# Fitting an Antibody to a Charged Helical Face

An arginine stood out from a helix of the putative nuclease p44 from Clostridia, flanked by lysines and next to an exposed isoleucine. This mix of positive charge and hydrophobic surface was the site for an antibody Fv. The structures and binding changes that follow were all predicted by computation, and none was observed at the bench.

Target sequence: MREKVIEQKLRIEVKAKGGLALKFTSPGMAGVPDRIVLTSDGRVYFVELKAPGKHLSPRQVKISCLLEKLGHKVWVIDCLEKVEEFVDEIYSP

Starting antibody: VH: EVQLVESGGGLVQPGGSLRLSCAASGFTSRIYYMTWVRQAPGKGLEWIGYINIYIGNTYYASWAKSRSTISRDTSKNTVYLQMGSLRAEDMAVYYCARFSSSRFTGMDAWGQGTTVTVSS VL: AIRMTQSPSSFSASTGDRVTITCQASESSDNYVSWYQQKPGKAPKLLIYYADQLDSGVPSRFSGSGSGTDFTLTISSLQPEDFATYYCAQYYDEVTDTWVFGGGTKVEIK

Computed backbone of the complex, before any changes:
């Protein structure tokens, strides 16, 4: 299963809840999470997508640690079931 | 399993209106959309519009926008199509169908359709 | 206007034949292409989703391929129950949030 398939499921699921899952880049900083999820009530989530069996690169680990020190969790999603779990959790009352 | 049943078809006059229902059963908790698609006798499938049944947002084909309304009643698990200013070319079988992320927008459940006849 | 051009509109085939049906989109999308089978008097049935994924319970003789604007449905060895009309459809995400169906292909007994 390719990473793009997981990304497309994320986009569909988030959009159906009234949010946006956008590609996230930082031209001056490699290793940022590759998606940002915006909810209709003003919340922001960072998401790193991986093909099944793939892991964060050393740079992605460093950037994830930096973001967490700033109070921003980085969600790592590597299968379709985790997409559903992520969406269900962030839209949970 | 999801089952979809359309109703409300019948004979209508030119210039009149239709109100169709799509009753759904076997719903899961996953997010999904309900779609209206029609088929004139001997013709192909034509998309009308869909509704996000979770948040209520609606989307329409450009030809249908000005005279169609899709709505829902979540308490009854029912979606409606109302269309006005009917003409002979609106004579068709009207289907409801579901799509969701589980089939990457493939319409994986269809009703059996309801027939609308437009008289002269 | 966004269109799906499906070809051929009809053709005759024999049991055992390899059947190929094509759809060409006027604009590219993210492979939100699906294929449907419809028998007379029946509702359409999903065969292929996401351009090349076989729906549950669909025989393996059906396959989908393509990307960008060009998509193909293939039946590797036509069976008697496969004489039907076939439709492609495409969903346009993030631009129009709309669906477009191809004109259909009727597969008839030779």
């Amino acid at each position: 299963m390719r990473e793009k398939v997981i990304e497309q499921k994320l986009r569909i699921e988030v959009k159906a809840k009234g949010g946006l899952a956008l590609k996230f880049t930082s031209p001056g900083m490699a290793g940022v999470p590759d998606r940002i999820v915006l909810t209709s009530d003003g919340r922001v989530y960072f998401v790193e997508l991986k093909a099944p069996g793939k892991h964060l690169s050393p740079r992605q680990v460093k950037i994830s640690c930096l973001l967490e020190k700033l109070g921003h969790k980085v969600w790592v999603i590597d299968c379709l079931e985790k997409v559903e779990e992520f969406v269900d959790e962030i839209y949970s009352p | 399993e999801v089952q979809l049943v359309e109703s409300g078809g019948g004979l209508v006059q030119p210039g009149g209106s239709l109100r169709l229902s799509c009753a759904a059963s076997g719903f899961t908790s996953r997010i999904y959309y309900m779609t209206w698609v029609r088929q004139a006798p001997g013709k192909g499938l034509e998309w009308i519009g869909y509704i996000n049944i979770y948040i209520g947002n609606t989307y329409y084909a450009s030809w249908a926008k000005s005279r169609s309304t899709i709505s829902r009643d979540t308490s009854k698990n029912t979606v409606y199509l109302q269309m006005g200013s009917l003409r002979a070319e609106d004579m068709a079988v009207y289907y409801c169908a579901r799509f969701s992320s589980s089939r990457f927008t493939g319409m994986d459940a269809w009703g059996q359709g309801t027939t609308v006849t437009v008289s002269s | 206007a966004i269109r799906m051009t499906q070809s051929p509109s009809s053709f005759s085939a024999s049991t055992g034949d390899r059947v190929t049906i094509t759809c060409q989109a006027s604009e590219s999308s993210d492979n939100y292409v699906s294929w449907y089978q419809q028998k007379p008097g029946k509702a359409p049935k999903l065969l292929i989703y996401y351009a090349d994924q076989l729906d549950s319970g669909v025989p393996s003789r059906f396959s989908g391929s393509g990307s960008g604007t060009d998509f193909t449905l293939t039946i590797s060895s036509l069976q008697p129950e496969d004489f039907a009309t076939y439709y492609c459809a495409q969903y346009y995400d993030e631009v129009t949030d709309t669906w477009v169906f191809g004109g259909g292909t009727k597969v008839e007994i030779k």

HC and LC mark the antibody's heavy and light chains, each numbered sequentially, and residues without a prefix belong to the target.

At the start, that arginine, Arg11, formed salt bridges with LC Asp30, LC Asp93 and LC Glu94, while Lys15 paired with LC Asp97. HC Phe104 and LC Tyr50 lay against Val5 and Gln8. Farther along, the heavy chain covered Ala16 and Lys17, and HC Arg30 reached the acidic Glu13 and Asp88.

## The heavy-chain loops at Lys17 and Glu13

The first trial combined HC Tyr54Glu, Ile55Thr, Ser101Ala and Ser102Ala, and it was predicted to boost binding. HC Glu54 formed a salt bridge with Lys17, where the tyrosine had packed and hydrogen-bonded, while HC Thr55 only grazed the target. HC Ala101 gave up the serine's hydrogen bonds to Lys9 and Glu13, but HC Ala102 gained a backbone hydrogen bond to Lys9 and rested against Glu13. The new charge pair may have paid for the losses, though no swap was tested alone. This became the current lead.

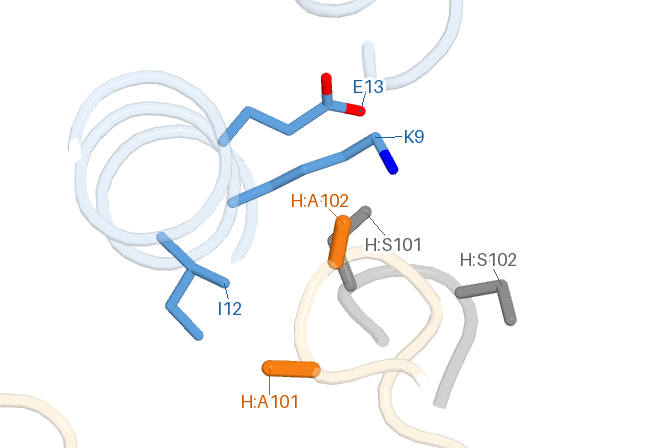
HC Ser101Ala and Ser102Ala near Lys9, Ile12 and Glu13, with old side chains gray, new ones orange and target residues blue. These views use one predicted model apiece and draw its polar contacts as dashes; the description keeps to bonds found in a majority of the models.

## The helix from Val5 to Lys15

Next came HC Tyr59Gln and Phe104Arg with LC Tyr50Glu and Asp93Tyr, a set that underperformed badly in silico. The variant could not be placed reliably, so explanations rested on the old contacts. HC Phe104 had covered Val5, Gln8, Lys9 and Ile12, where an arginine would bring positive charge to an already positive helix. The ring of LC Tyr50 and the salt bridge from LC Asp93 to Arg11 went too.

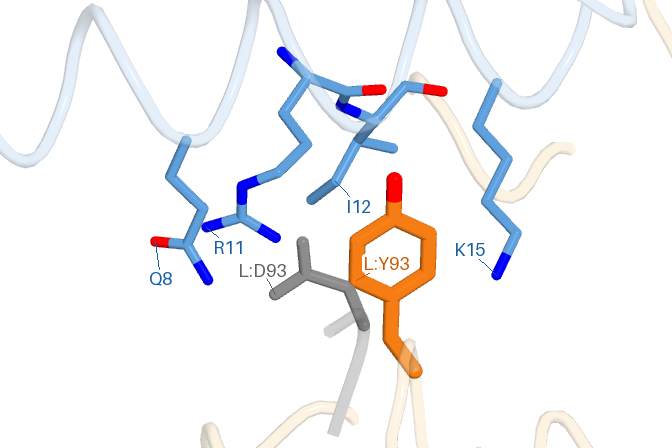
LC Asp93Tyr beside Gln8, Arg11, Ile12 and Lys15.

HC Asn52Asp and Ala102Pro, together with LC Asp93Leu and Glu94Thr, were expected to hurt greatly. No dependable pose emerged. The light-chain swaps removed acids that had paired with Arg11, and proline could have distorted the loop whose backbone met Lys9.

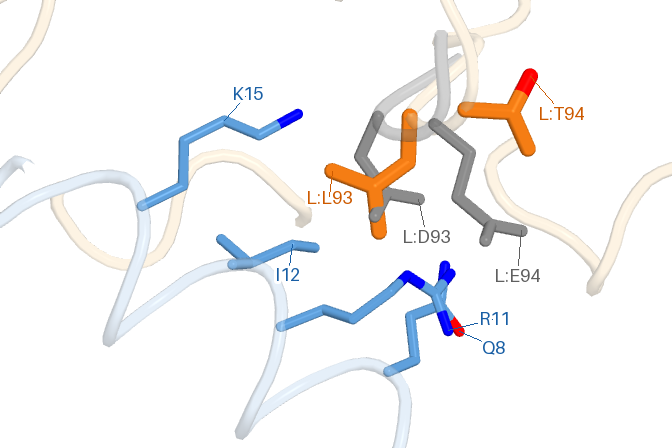
LC Asp93Leu and Glu94Thr near Gln8, Arg11, Ile12 and Lys15, overlaid on the earlier pose.

## The charged edges

With HC Arg30Ser, Glu54Asp and Arg103Lys plus LC Asp30Ser, predicted binding diminished. HC Ser30 lost the salt bridge to Asp88, and LC Ser30 lost those to Lys4 and Arg11. HC Asp54 kept its charge but no longer paired with Lys17, probably because it was too short. HC 103 made no lasting contact as either residue. The current lead stayed.

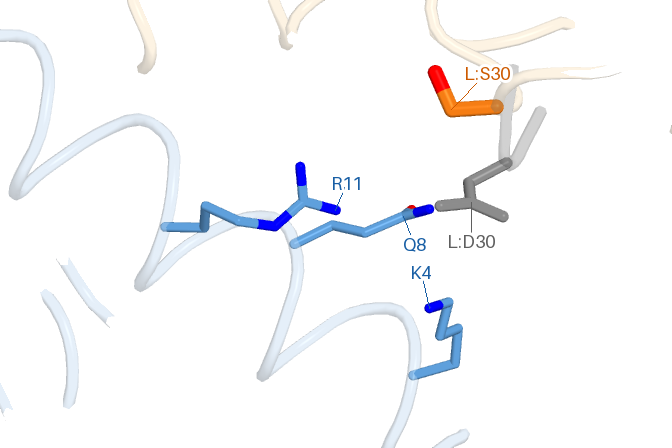
LC Asp30Ser with Lys4, Gln8 and Arg11.

## The aromatic contacts and their neighbors

Another trial joined HC Tyr33Phe, Ala102Pro and Phe104Leu to LC Asp93Ser, and was predicted to diminish binding sharply. Its placement was uncertain. Leucine would offer less surface than the HC Phe104 ring, and serine could replace neither the charge of LC Asp93 nor much of its packing on Ile12.

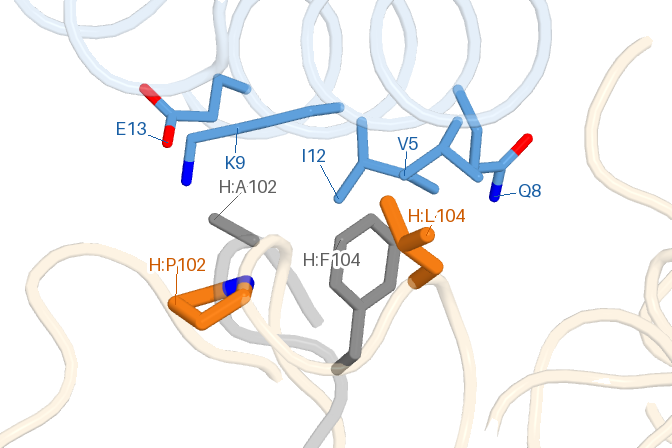
HC Phe104Leu and Ala102Pro against Val5, Gln8, Lys9, Ile12 and Glu13.

HC Asn52Phe and Tyr59Ile, paired with LC Asp30Thr and Tyr50Lys, fell far short in silico and gave no trustworthy pose. Phenylalanine could not supply the hydrogen bond from HC Asn52 to the Ala16 backbone. The light-chain swaps removed an acid and added a base near Lys4 and Arg11, which probably spoiled the charge match.

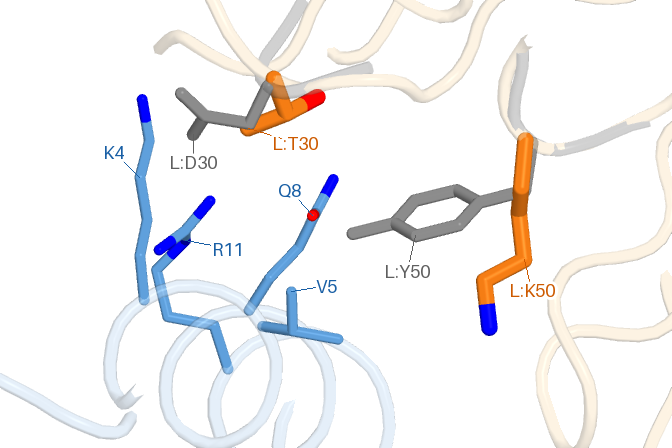
LC Asp30Thr and Tyr50Lys near Lys4, Val5, Gln8 and Arg11, overlaid on the earlier pose.

## Around Ala16, Lys17 and Asp88

The combination of HC Arg30His, Glu54Asn and Thr55Gly with LC Gln53Asp was expected to hurt severely, and the complex was left unresolved. Mostly neutral histidine and uncharged asparagine would forfeit the salt bridges to Asp88 and Lys17. LC Gln53 had made no lasting contact, so the contacts said nothing about that swap.

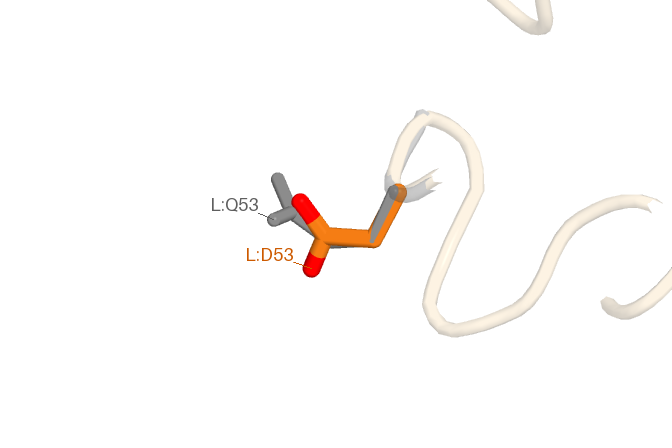
LC Gln53Asp overlaid on the earlier pose, with no target residue close enough to draw.

HC Arg30His returned alongside HC Tyr33Leu, HC Ala101Tyr and LC Asp93Ser, and the variant underperformed heavily in silico. There was no firm pose to inspect. Besides losing partners for Asp88 and Arg11, it removed the ring that covered Ala16 and put a bulky tyrosine near Ile12, where room may have been scarce.

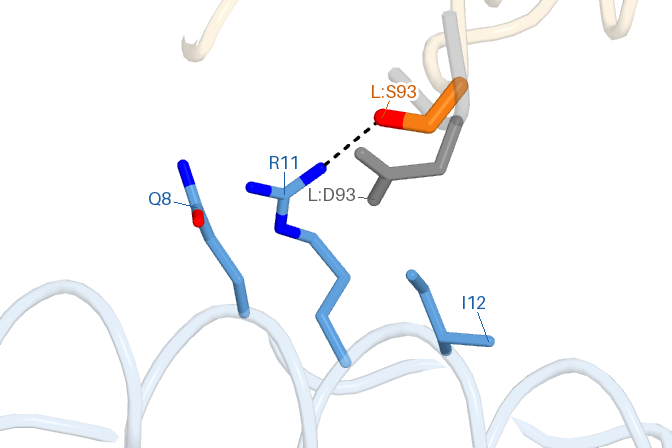
LC Asp93Ser beside Gln8, Arg11 and Ile12.

## The helix face and its flanks

For HC Asn52Ser, Thr55Ile and Phe104Pro with LC Asp97Gly, the prediction was a steep drop in binding. The binding mode was unclear. Proline would strip away the broad cover of HC Phe104, glycine would erase the salt bridge from LC Asp97 to Lys15, and serine might not reach the Ala16 backbone.

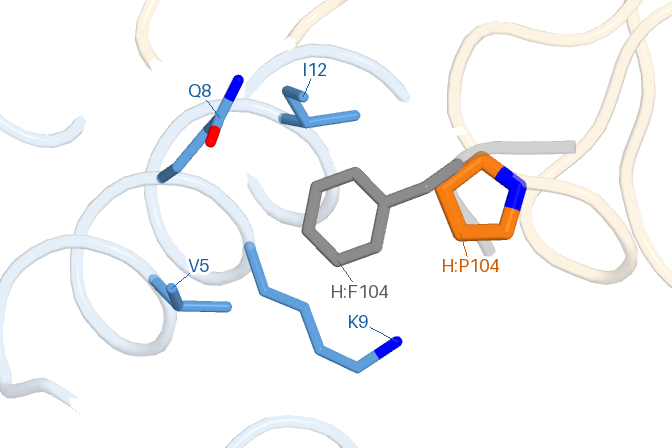
HC Phe104Pro at Val5, Gln8, Lys9 and Ile12, overlaid on the earlier pose.

HC Phe104Leu, tried with LC Asp30Gln, Tyr50Phe and Asp97Gly, was expected to hurt substantially. Again the antibody found no settled position. The hydrophobic swaps looked mild, but one shrank the cover over the helix and the other removed the hydroxyl available to Gln8. Losing acids that faced Lys4, Arg11 and Lys15 may have mattered as much.

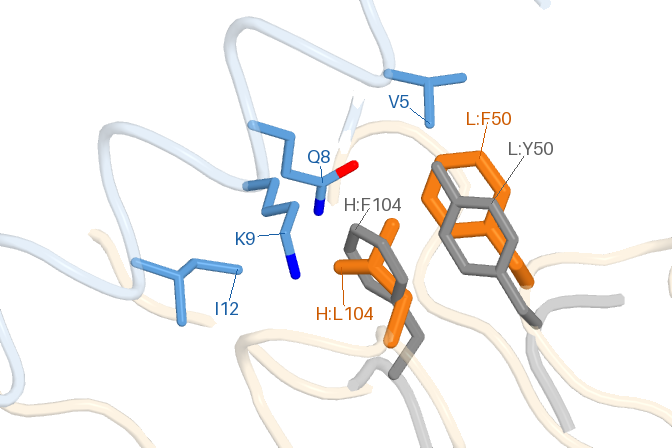
HC Phe104Leu and LC Tyr50Phe against Val5, Gln8, Lys9 and Ile12.

A trial of HC Tyr33Phe and LC Ser29Arg underperformed in silico by a wide margin, without a reliable pose. HC Tyr33 had packed on Ala16, as phenylalanine might, and LC Ser29 had merely brushed Gln8, so the contacts did not explain the result. Repulsion between the new arginine and the basic helix was one possibility.

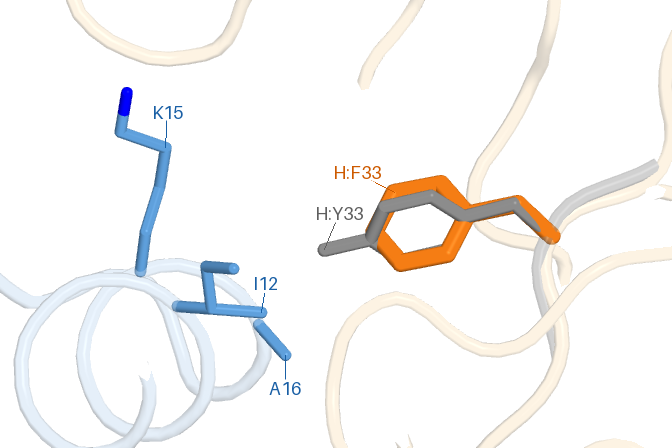
HC Tyr33Phe near Ile12, Lys15 and Ala16, overlaid on the earlier pose.

HC Asn52Arg and Phe104Trp, with LC Asp30Asn and Asp97Tyr, were predicted to diminish binding greatly. The pose remained in doubt. This set removed acids facing Arg11 and Lys15 and added a base near Lys17, while tryptophan may have crowded the helix.

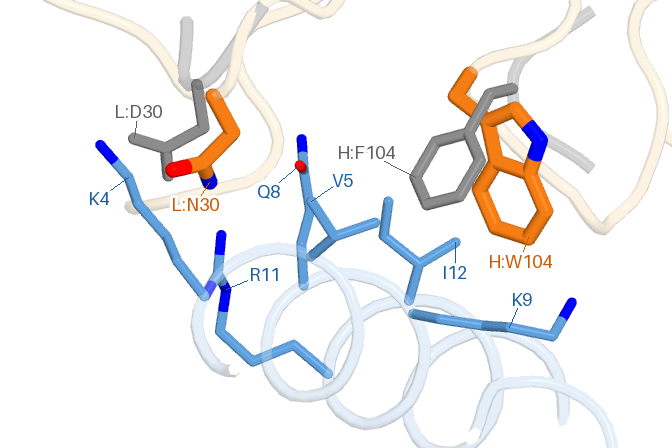
HC Phe104Trp and LC Asp30Asn with Lys4, Val5, Gln8, Lys9, Arg11 and Ile12, overlaid on the earlier pose.

## The light chain around Arg11 and Ile12

Then came HC Thr55Ile and Ala101Ser with LC Tyr32Glu and Asp93Phe, which together outperformed the current lead in silico. LC Phe93 gave up a salt bridge but lay across Arg11, Ile12 and Lys15, plausibly because long basic side chains offer hydrocarbon for a ring to rest on. LC Glu32 traded packing on Ile12 for a hydrogen bond to Gln8, and kept an acid in the area.

The heavy-chain swaps restored starting residues. HC Ser101 regained its hydrogen bonds to Lys9 and Glu13, while HC Ile55 touched the target only lightly. Elsewhere, LC Asp52 paired with Arg2, HC Ala102 lost its hold on Lys9 and Glu13, and LC Asp30 let go of Lys4. Credit belonged to the group, which became the current lead.

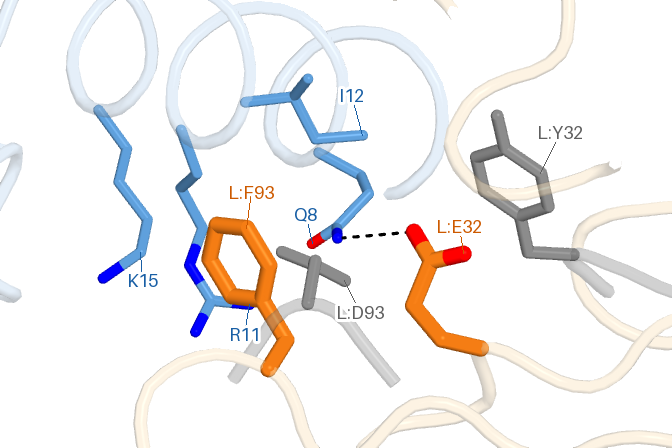
LC Asp93Phe and Tyr32Glu beside Gln8, Arg11, Ile12 and Lys15.

On that background, HC Arg30Lys with LC Tyr50Lys, Asp52Ser and Phe93Trp was expected to hurt badly. No convincing pose was found. Lysine might not reproduce the reach of HC Arg30 across Glu13, Glu84 and Asp88. The light chain lost its partner for Arg2 and its ring over Val5, and tryptophan may have been too large for LC 93.

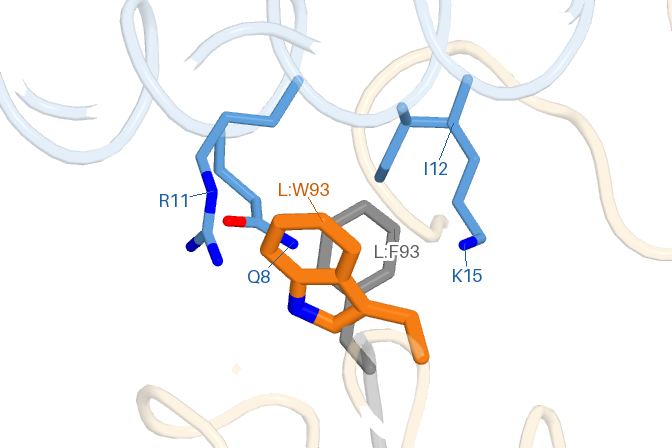
LC Phe93Trp near Gln8, Arg11, Ile12 and Lys15, overlaid on the earlier pose.

HC Ser101Asn plus LC Asp30Thr, Glu32Asp and Phe93His was predicted to diminish binding steeply. HC Asn101 bonded to the Ile12 backbone in place of Lys9 and Glu13. LC Asp32 kept the hydrogen bond to Gln8 but lost its packing, and LC His93 rested on Arg11 alone. Arg11 also lost its salt bridges to LC 30 and LC 94, so both charge pairing and packing appeared to suffer.

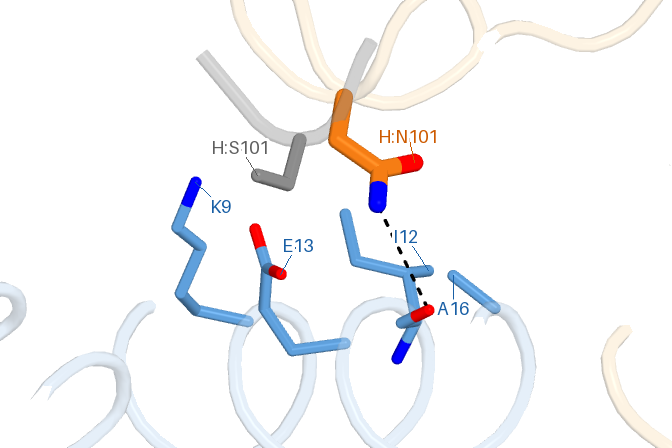
HC Ser101Asn with Lys9, Ile12, Glu13 and Ala16.

HC Tyr32Leu and LC Glu94Asp were expected to help. LC Glu94 had paired with Arg11 and only packed on Lys15, whereas the shorter LC Asp94 formed salt bridges with both. LC Asp30 also gained a hydrogen bond to Gln8. HC 32 had no lasting target contact before or after, which made the aspartate the likelier cause, though an indirect effect remained possible. Both swaps were kept.

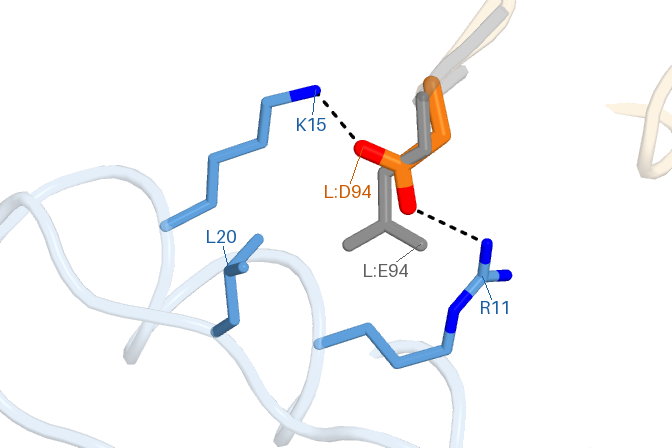
LC Glu94Asp with Arg11, Lys15 and Leu20.

## The whole interface

That variant was the best overall, and it far outperformed the start in silico, with a confidently predicted interface. It carried HC Tyr32Leu, Tyr54Glu and Ser102Ala, and LC Tyr32Glu, Asp93Phe and Glu94Asp.

Final antibody: VH: EVQLVESGGGLVQPGGSLRLSCAASGFTSRILYMTWVRQAPGKGLEWIGYINIEIGNTYYASWAKSRSTISRDTSKNTVYLQMGSLRAEDMAVYYCARFSSARFTGMDAWGQGTTVTVSS VL: AIRMTQSPSSFSASTGDRVTITCQASESSDNEVSWYQQKPGKAPKLLIYYADQLDSGVPSRFSGSGSGTDFTLTISSLQPEDFATYYCAQYYFDVTDTWVFGGGTKVEIK

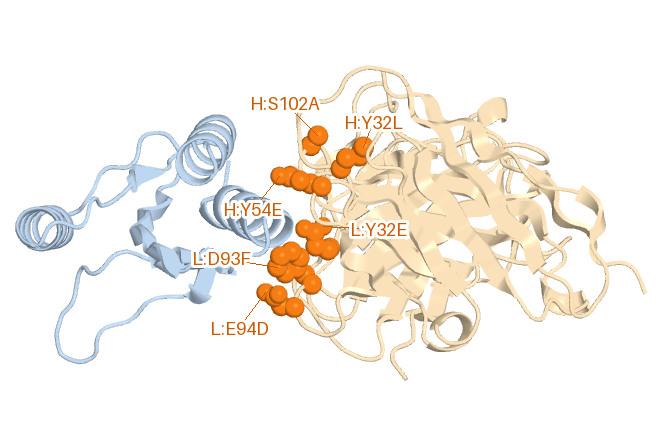
The final complex, with the target pale blue, the antibody pale orange and side chains that differ from the start as orange spheres.

The predictions favored acids of suitable reach against the basic residues: LC Asp30 and LC Asp94 at Arg11, LC Asp94 and LC Asp97 at Lys15, LC Asp52 at Arg2, and HC Glu54 at Lys17. The acidic patch of Glu13, Glu84 and Asp88 was best met by HC Arg30.

Between those charges, they favored rings, with HC Phe104 and LC Tyr50 over Val5 and Gln8, LC Phe93 across Ile12, and HC Tyr33 on Ala16. Hydrogen bonds came from HC Asn52 to the Ala16 backbone, HC Ser101 to Lys9 and Glu13, and LC Glu32 to Gln8.

Because the swaps came in groups, the warnings were tentative. The predictions disfavored adding positive charge near the basic helix, removing acids without a compensating contact, putting proline at HC 102, and replacing HC Phe104 with anything smaller, larger or charged.